# Fitting a nanobody to a Pseudomonas phospholipid transport protein

A helical surface that mixes leucines with charged side chains poses a double problem: a binder must cover the nonpolar patches while leaving nearby charges either paired or in water. The site considered here is such a surface, on the phospholipid transport system transporter-binding protein of Pseudomonas, and the binder is a nanobody. Every structure and binding outcome below is computed rather than measured.

Target sequence: MTRGTLREVQSGGLALHGVIDMHVGAELRDAGRRLLAASAGRDVWVDCAAITQSSSVGLSLLLCWLRDARATGKQLQIRNLPDDMRQVAEVYGLLELLPLAD

Starting nanobody: ELQLVESGGGLVQAGGSLTVSCAASGFTISDSWMGWSRQAPGKERELVAAISTDGRTKYADTVKGRFTISRDNAKNTLYLQMNSLKPEDTAMYYCAAFVEYDNGEDFNLQRYWGQGTQVTVSG

The two are predicted to dock like this:
Amino acid sequence: MTRGTLREVQSGGLALHGVIDMHVGAELRDAGRRLLAASAGRDVWVDCAAITQSSSVGLSLLLCWLRDARATGKQLQIRNLPDDMRQVAEVYGLLELLPLAD
Amino acid sequence: ELQLVESGGGLVQAGGSLTVSCAASGFTISDSWMGWSRQAPGKERELVAAISTDGRTKYADTVKGRFTISRDNAKNTLYLQMNSLKPEDTAMYYCAAFVEYDNGEDFNLQRYWGQGTQVTVSG
């Protein structure tokens, strides 16, 4: 299983890869905060298509990044949220409050 | 220390109105997704209303148009205004907050609950 990583695809465009669990959560949270803040544009996104395993940790990262983006005037979109993370968000009553794209 | 303290519950007649409050300490409510859930006797706890950090709201179908969630950031307090109350709204009402948790080995979203406030609708 591949340790989770966060890659900058372009300015303001990030991609999560691999296993998103407690071992990488704080590291990735800090990395994403910096990269989203450094974006030249206001519209930013995180693509989840390459996540192979995640649940509440992945959701926590996205919620933290939504807060970070708002604090710096960015509008974050979430792309390709995996079904298991959708289910966790639904159980917590948060799914319809997430800024989901395709 | 993180605390959520609900208040404002009581006995009200059907058709009446009531506002319950949730005073938060140990975190800033504008930084958290918060919500209200309720649990009637013999039933599972159900989400009633939620509010995001940017003010977007969601309501259970059973309360849409009757209940309004809001917060006062200056008082660090979450509210639920309940209008047109029905006997089936009788329940213990709980405030919830989703706050990030990081203890050096674990990073997760932690849900915190208050102790609840009882709302009883007679009729």

Residues are numbered sequentially along each chain, not by an antibody scheme. In the starting model, the nanobody's W33, in CDR1, rests on target L63, L66, L94 and L97. CDR2 lies near target R70, E96 and L97, while CDR3 reaches from target A26 across S60 to Y92. Each step edits the current lead, the best design so far, and is judged against it.

Step 1. The predicted effect of G104P on affinity is detrimental. G104, in CDR3, has no steady contact with the target, and the proline variant cannot be placed on the target with confidence, so contacts do not explain the loss. The starting design remains the current lead.

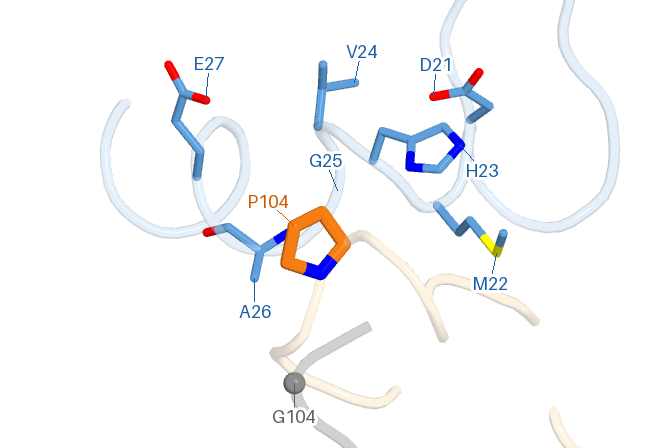
G104P laid onto the earlier pose near target M22, G25 and A26, with the old residue gray, the new one orange and target residues blue. Here and below, any dashes link polar atoms that lie close in one sampled model; some don't hold up in repeat predictions, and the text doesn't count them.

Step 2. S52K is expected to weaken binding. The small CDR2 serine sits against target L97, whereas the lysine variant has no reliable binding geometry. A long, charged chain probably fits poorly beside that leucine, and serine stays.

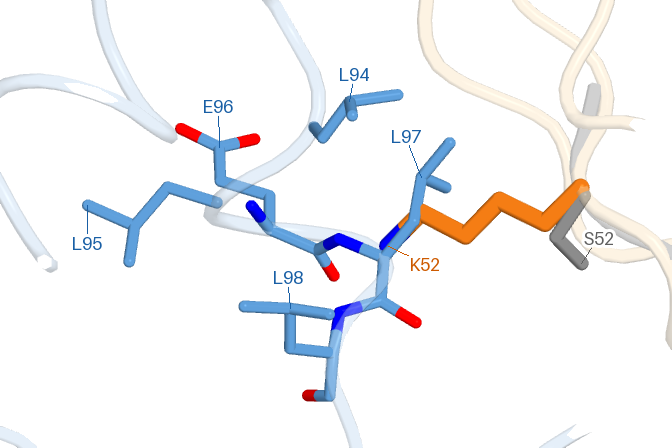
S52K laid onto the earlier pose, beside target residues L94 through L98.

Step 3. Should F98G be made, recognition of the target is predicted to deteriorate. The CDR3 phenylalanine covers target Y92 and L94, and without it the model finds no convincing complex. Glycine presumably leaves this nonpolar patch bare, so F98 is kept.

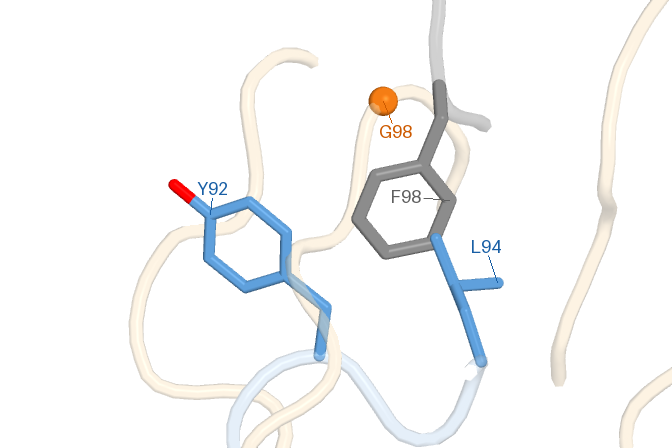
F98G laid onto the earlier pose, with target Y92 and L94.

Step 4. After E100Y, the modelled interface is plausibly less stable. E100, in CDR3, forms salt bridges with target R29 and R67 and touches C64. Tyrosine cannot offer the arginines a negative charge, which may be why the variant's placement is uncertain. The edit is set aside.

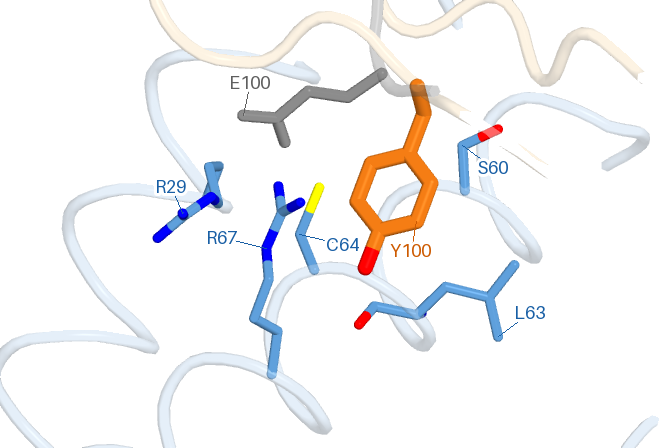
E100Y with target R29, S60, L63, C64 and R67.

Step 5. The computed effect of T53F on affinity is beneficial. In CDR2, a backbone hydrogen bond from T53 to target R70 gives way to a ring lying against target L66, R67 and R70. Arginine has a hydrocarbon stem and a flat head, so these residues likely make a good seat for an aromatic group. Elsewhere, binder N108 gains a backbone hydrogen bond to target S60 and binder L109 reaches target L59, although binder E100 loses its salt bridge to target R29. This variant becomes the current lead.

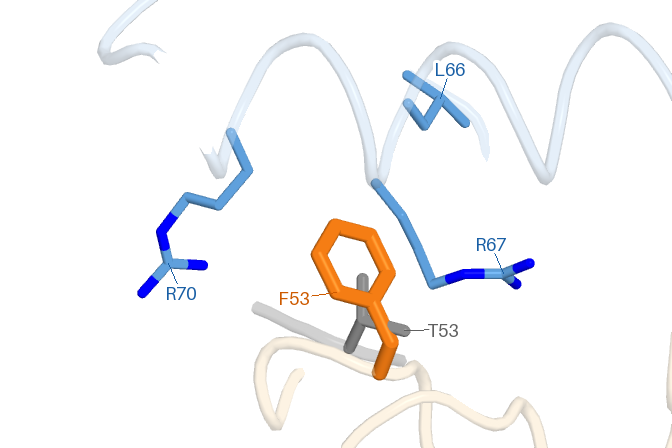
T53F with target L66, R67 and R70.

Step 6. N108E is expected to leave binding about as it is. The CDR3 asparagine hydrogen-bonds to target S56 and, through the backbone, to S60, while glutamate only grazes target M22, S56, V57 and S60. Those bonds may therefore add little in this design. With no clear gain, N108 stays.

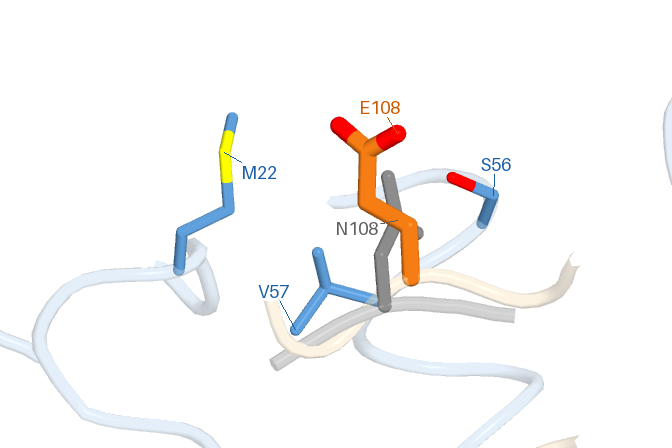
N108E with target M22, S56 and V57.

Step 7. Should F107L be made, recognition is predicted to worsen. The CDR3 ring nestles among target G25, A26, R29, S60, L61 and C64. Leucine merely brushes S60, and binder N108 loses its hydrogen bond to target S56. Nonpolar character alone seems insufficient here without the ring's breadth, and F107 is retained.

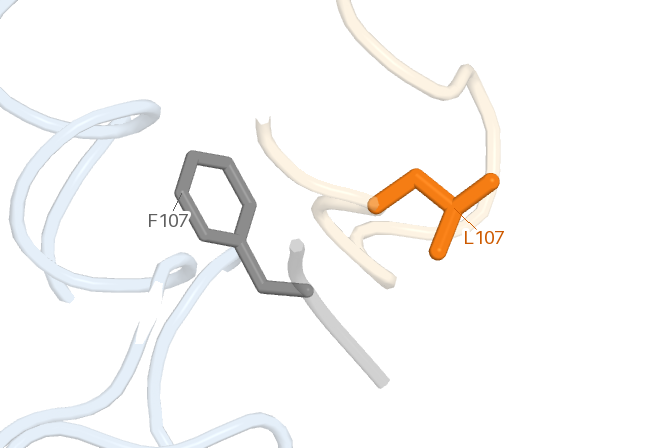
F107L, with the earlier binder laid onto the new pose.

Step 8. After G104P, now made alongside F53, the interface is predicted to be far more stable. Proline settles against target A26, where glycine had no lasting contact. Binder F107 exchanges target C64 for V57, and binder N108 loses its hydrogen bond to target S56. Proline restricts the backbone and may hold CDR3 in a useful shape. Since only T53F separates this variant from that of step 1, the benefit appears to depend on that edit. The current lead now carries T53F/G104P.

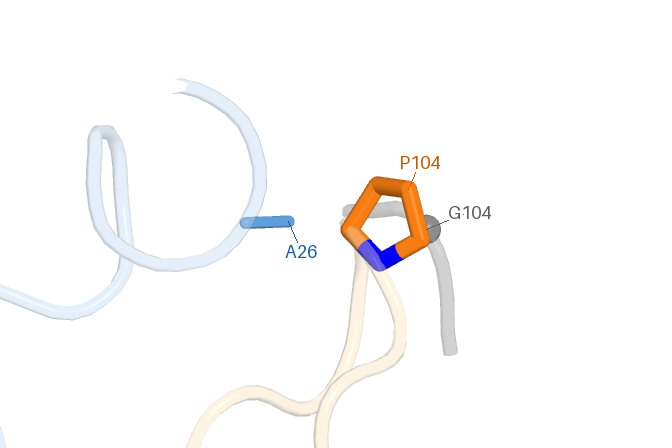
G104P with target A26.

Step 9. The predicted effect of A50H on affinity is strongly detrimental. This CDR2 alanine lies just within reach of target G93 and L97, and the histidine variant yields no trustworthy complex. There is probably too little room for a bulky, polar ring, so alanine stays.

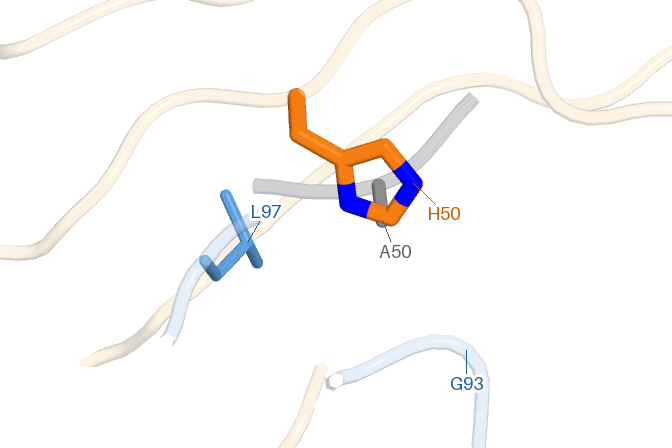
A50H with target G93 and L97.

Step 10. P104L is expected to weaken binding greatly. Although larger than proline, leucine makes only glancing contact with target A26. This suggests that proline contributes through its compact shape or backbone restraint more than through nonpolar bulk. P104 is kept.

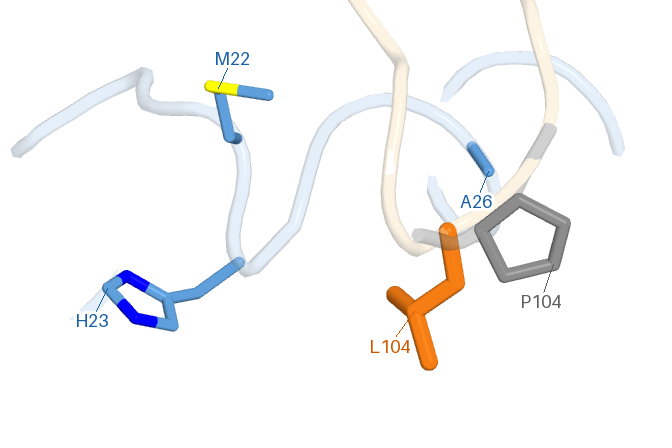
P104L with target M22, H23 and A26.

Step 11. Should I29F be made, recognition is predicted to improve greatly. Neither residue at this CDR1 position keeps a steady contact with the target, though binder N108 regains its hydrogen bond to target S56. The contacts hardly explain so large a gain; better packing within the nanobody is one possibility. The edit joins the current lead.

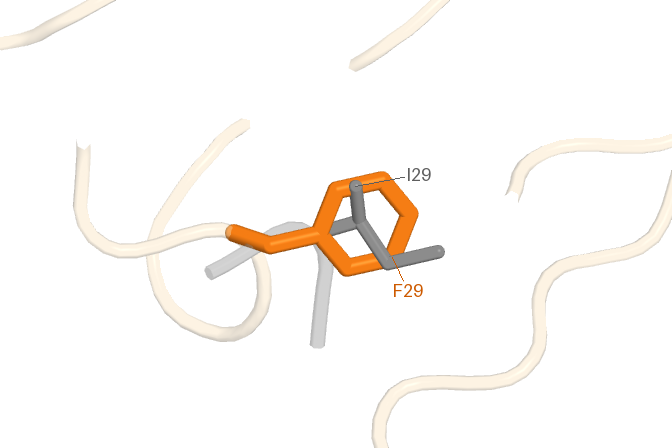
Close-up of I29F in the nanobody.

Step 12. After E100V, the modelled interface is plausibly less stable. Valine preserves glutamate's contacts with target L63 and C64 and adds S60, but gives up the salt bridge to target R67. Packing also shifts elsewhere: for example, binder W33 trades target L98 for R67, and binder L47 leaves target G93. The new contacts apparently do not repay the lost charge pairing, and E100 stays.

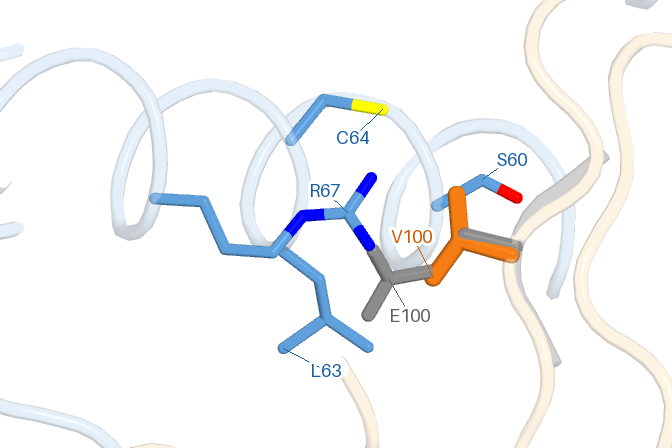
E100V with target S60, L63, C64 and R67.

Step 13. The computed effect of I51L on affinity is detrimental. Both isomers, in CDR2, scarcely reach target L97. Binder R56 gains packing against that leucine, but binder D31 loses a salt bridge to target R67. The altered branching may act indirectly, by nudging the loops. I51 is retained.

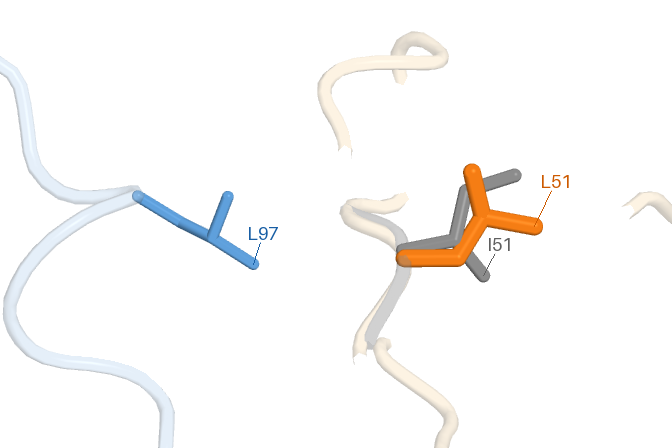
I51L with target L97.

Step 14. F107Y is expected to weaken binding severely. Tyrosine still meets target G25, A26, R29 and L61 but loses V57 and S60. Target S60 also loses its backbone hydrogen bond from binder N108 and its contact with binder L109. The added hydroxyl probably does not fit and displaces this stretch of CDR3, so phenylalanine stays.

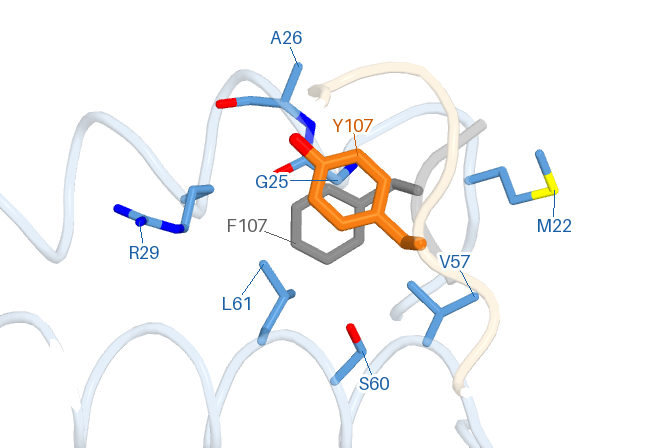
F107Y with target G25, A26, R29, V57, S60 and L61.

Step 15. Should S32Y be made, recognition is predicted to deteriorate sharply. The CDR1 serine has no stable partner on the target. Tyrosine hydrogen-bonds to the backbone of target M22, G25 and A26 and leans on M22 and A26, but with the nanobody bound in a different pose. These contacts thus seem to come at the expense of the earlier arrangement, and S32 is kept.

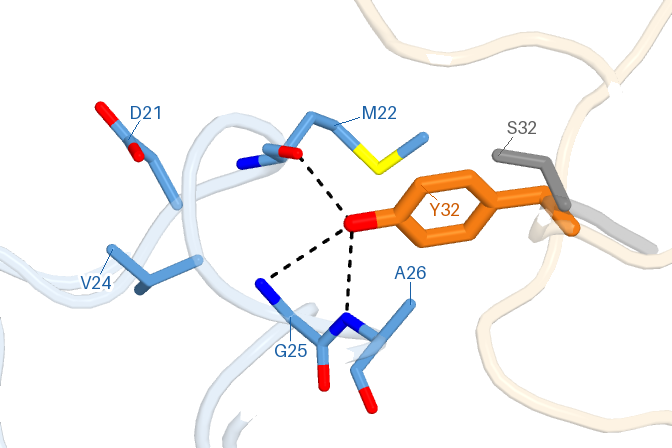
S32Y near target M22, G25 and A26, with the earlier binder laid onto the new pose.

Step 16. After E100Y, this time in the I29F/T53F/G104P background, the interface is predicted to be far less stable. Tyrosine lies against target L63, C64 and R67 but cannot keep glutamate's salt bridge to R67. Binder D102 pairs with that arginine instead and binder F107 regains target C64, yet binder N108 and L109 lose their hold on target S60. Lost charge and added bulk may both contribute, and the edit is dropped.

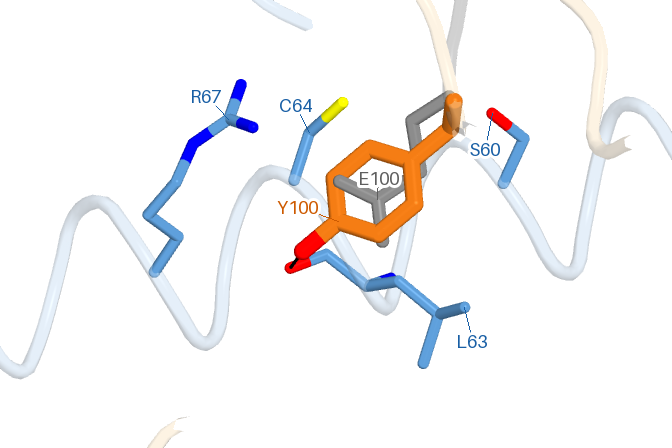
E100Y with target S60, L63, C64 and R67.

The best design of the series carries I29F/T53F/G104P. Its interface is modelled with confidence, and it is predicted to bind far better than the starting nanobody.

Final nanobody: ELQLVESGGGLVQAGGSLTVSCAASGFTFSDSWMGWSRQAPGKERELVAAISFDGRTKYADTVKGRFTISRDNAKNTLYLQMNSLKPEDTAMYYCAAFVEYDNPEDFNLQRYWGQGTQVTVSG

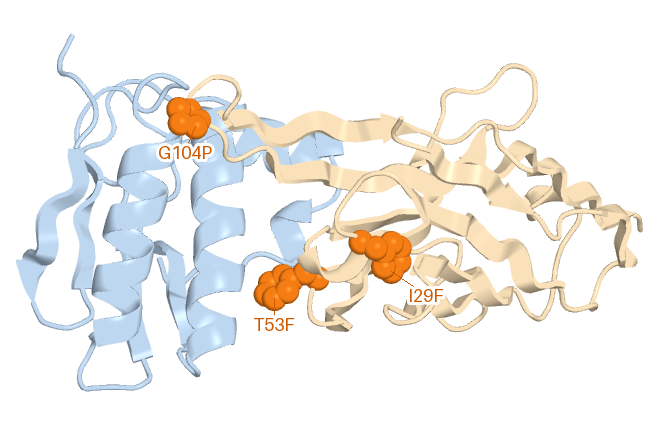
The whole final complex, with the target pale blue, the binder pale orange and the side chains that differ from the start as orange spheres.

Against this target, the predictions favor aromatic rings on the nonpolar patches: binder F53 against target L66, R67 and R70, binder F98 on target Y92 and L94, and binder F107 between target A26 and L61. Binder W33 covers the leucine cluster, though no edit tests it. Acidic side chains meet the target's arginines, with binder E100 and D31 at R67, D54 at R70 and D102 at R29; of these only E100 is varied, and it outranks both valine and tyrosine. The models also favor phenylalanine at binder position 29 and, once F53 is present, proline at 104, perhaps because both shape the loops.

On the binder, the predictions argue against large side chains in place of S32, A50 or S52, and against stripping the ring from position 98 or the charge from 100. They also disfavor edits that look conservative: leucine at 51, and either leucine or tyrosine at 107.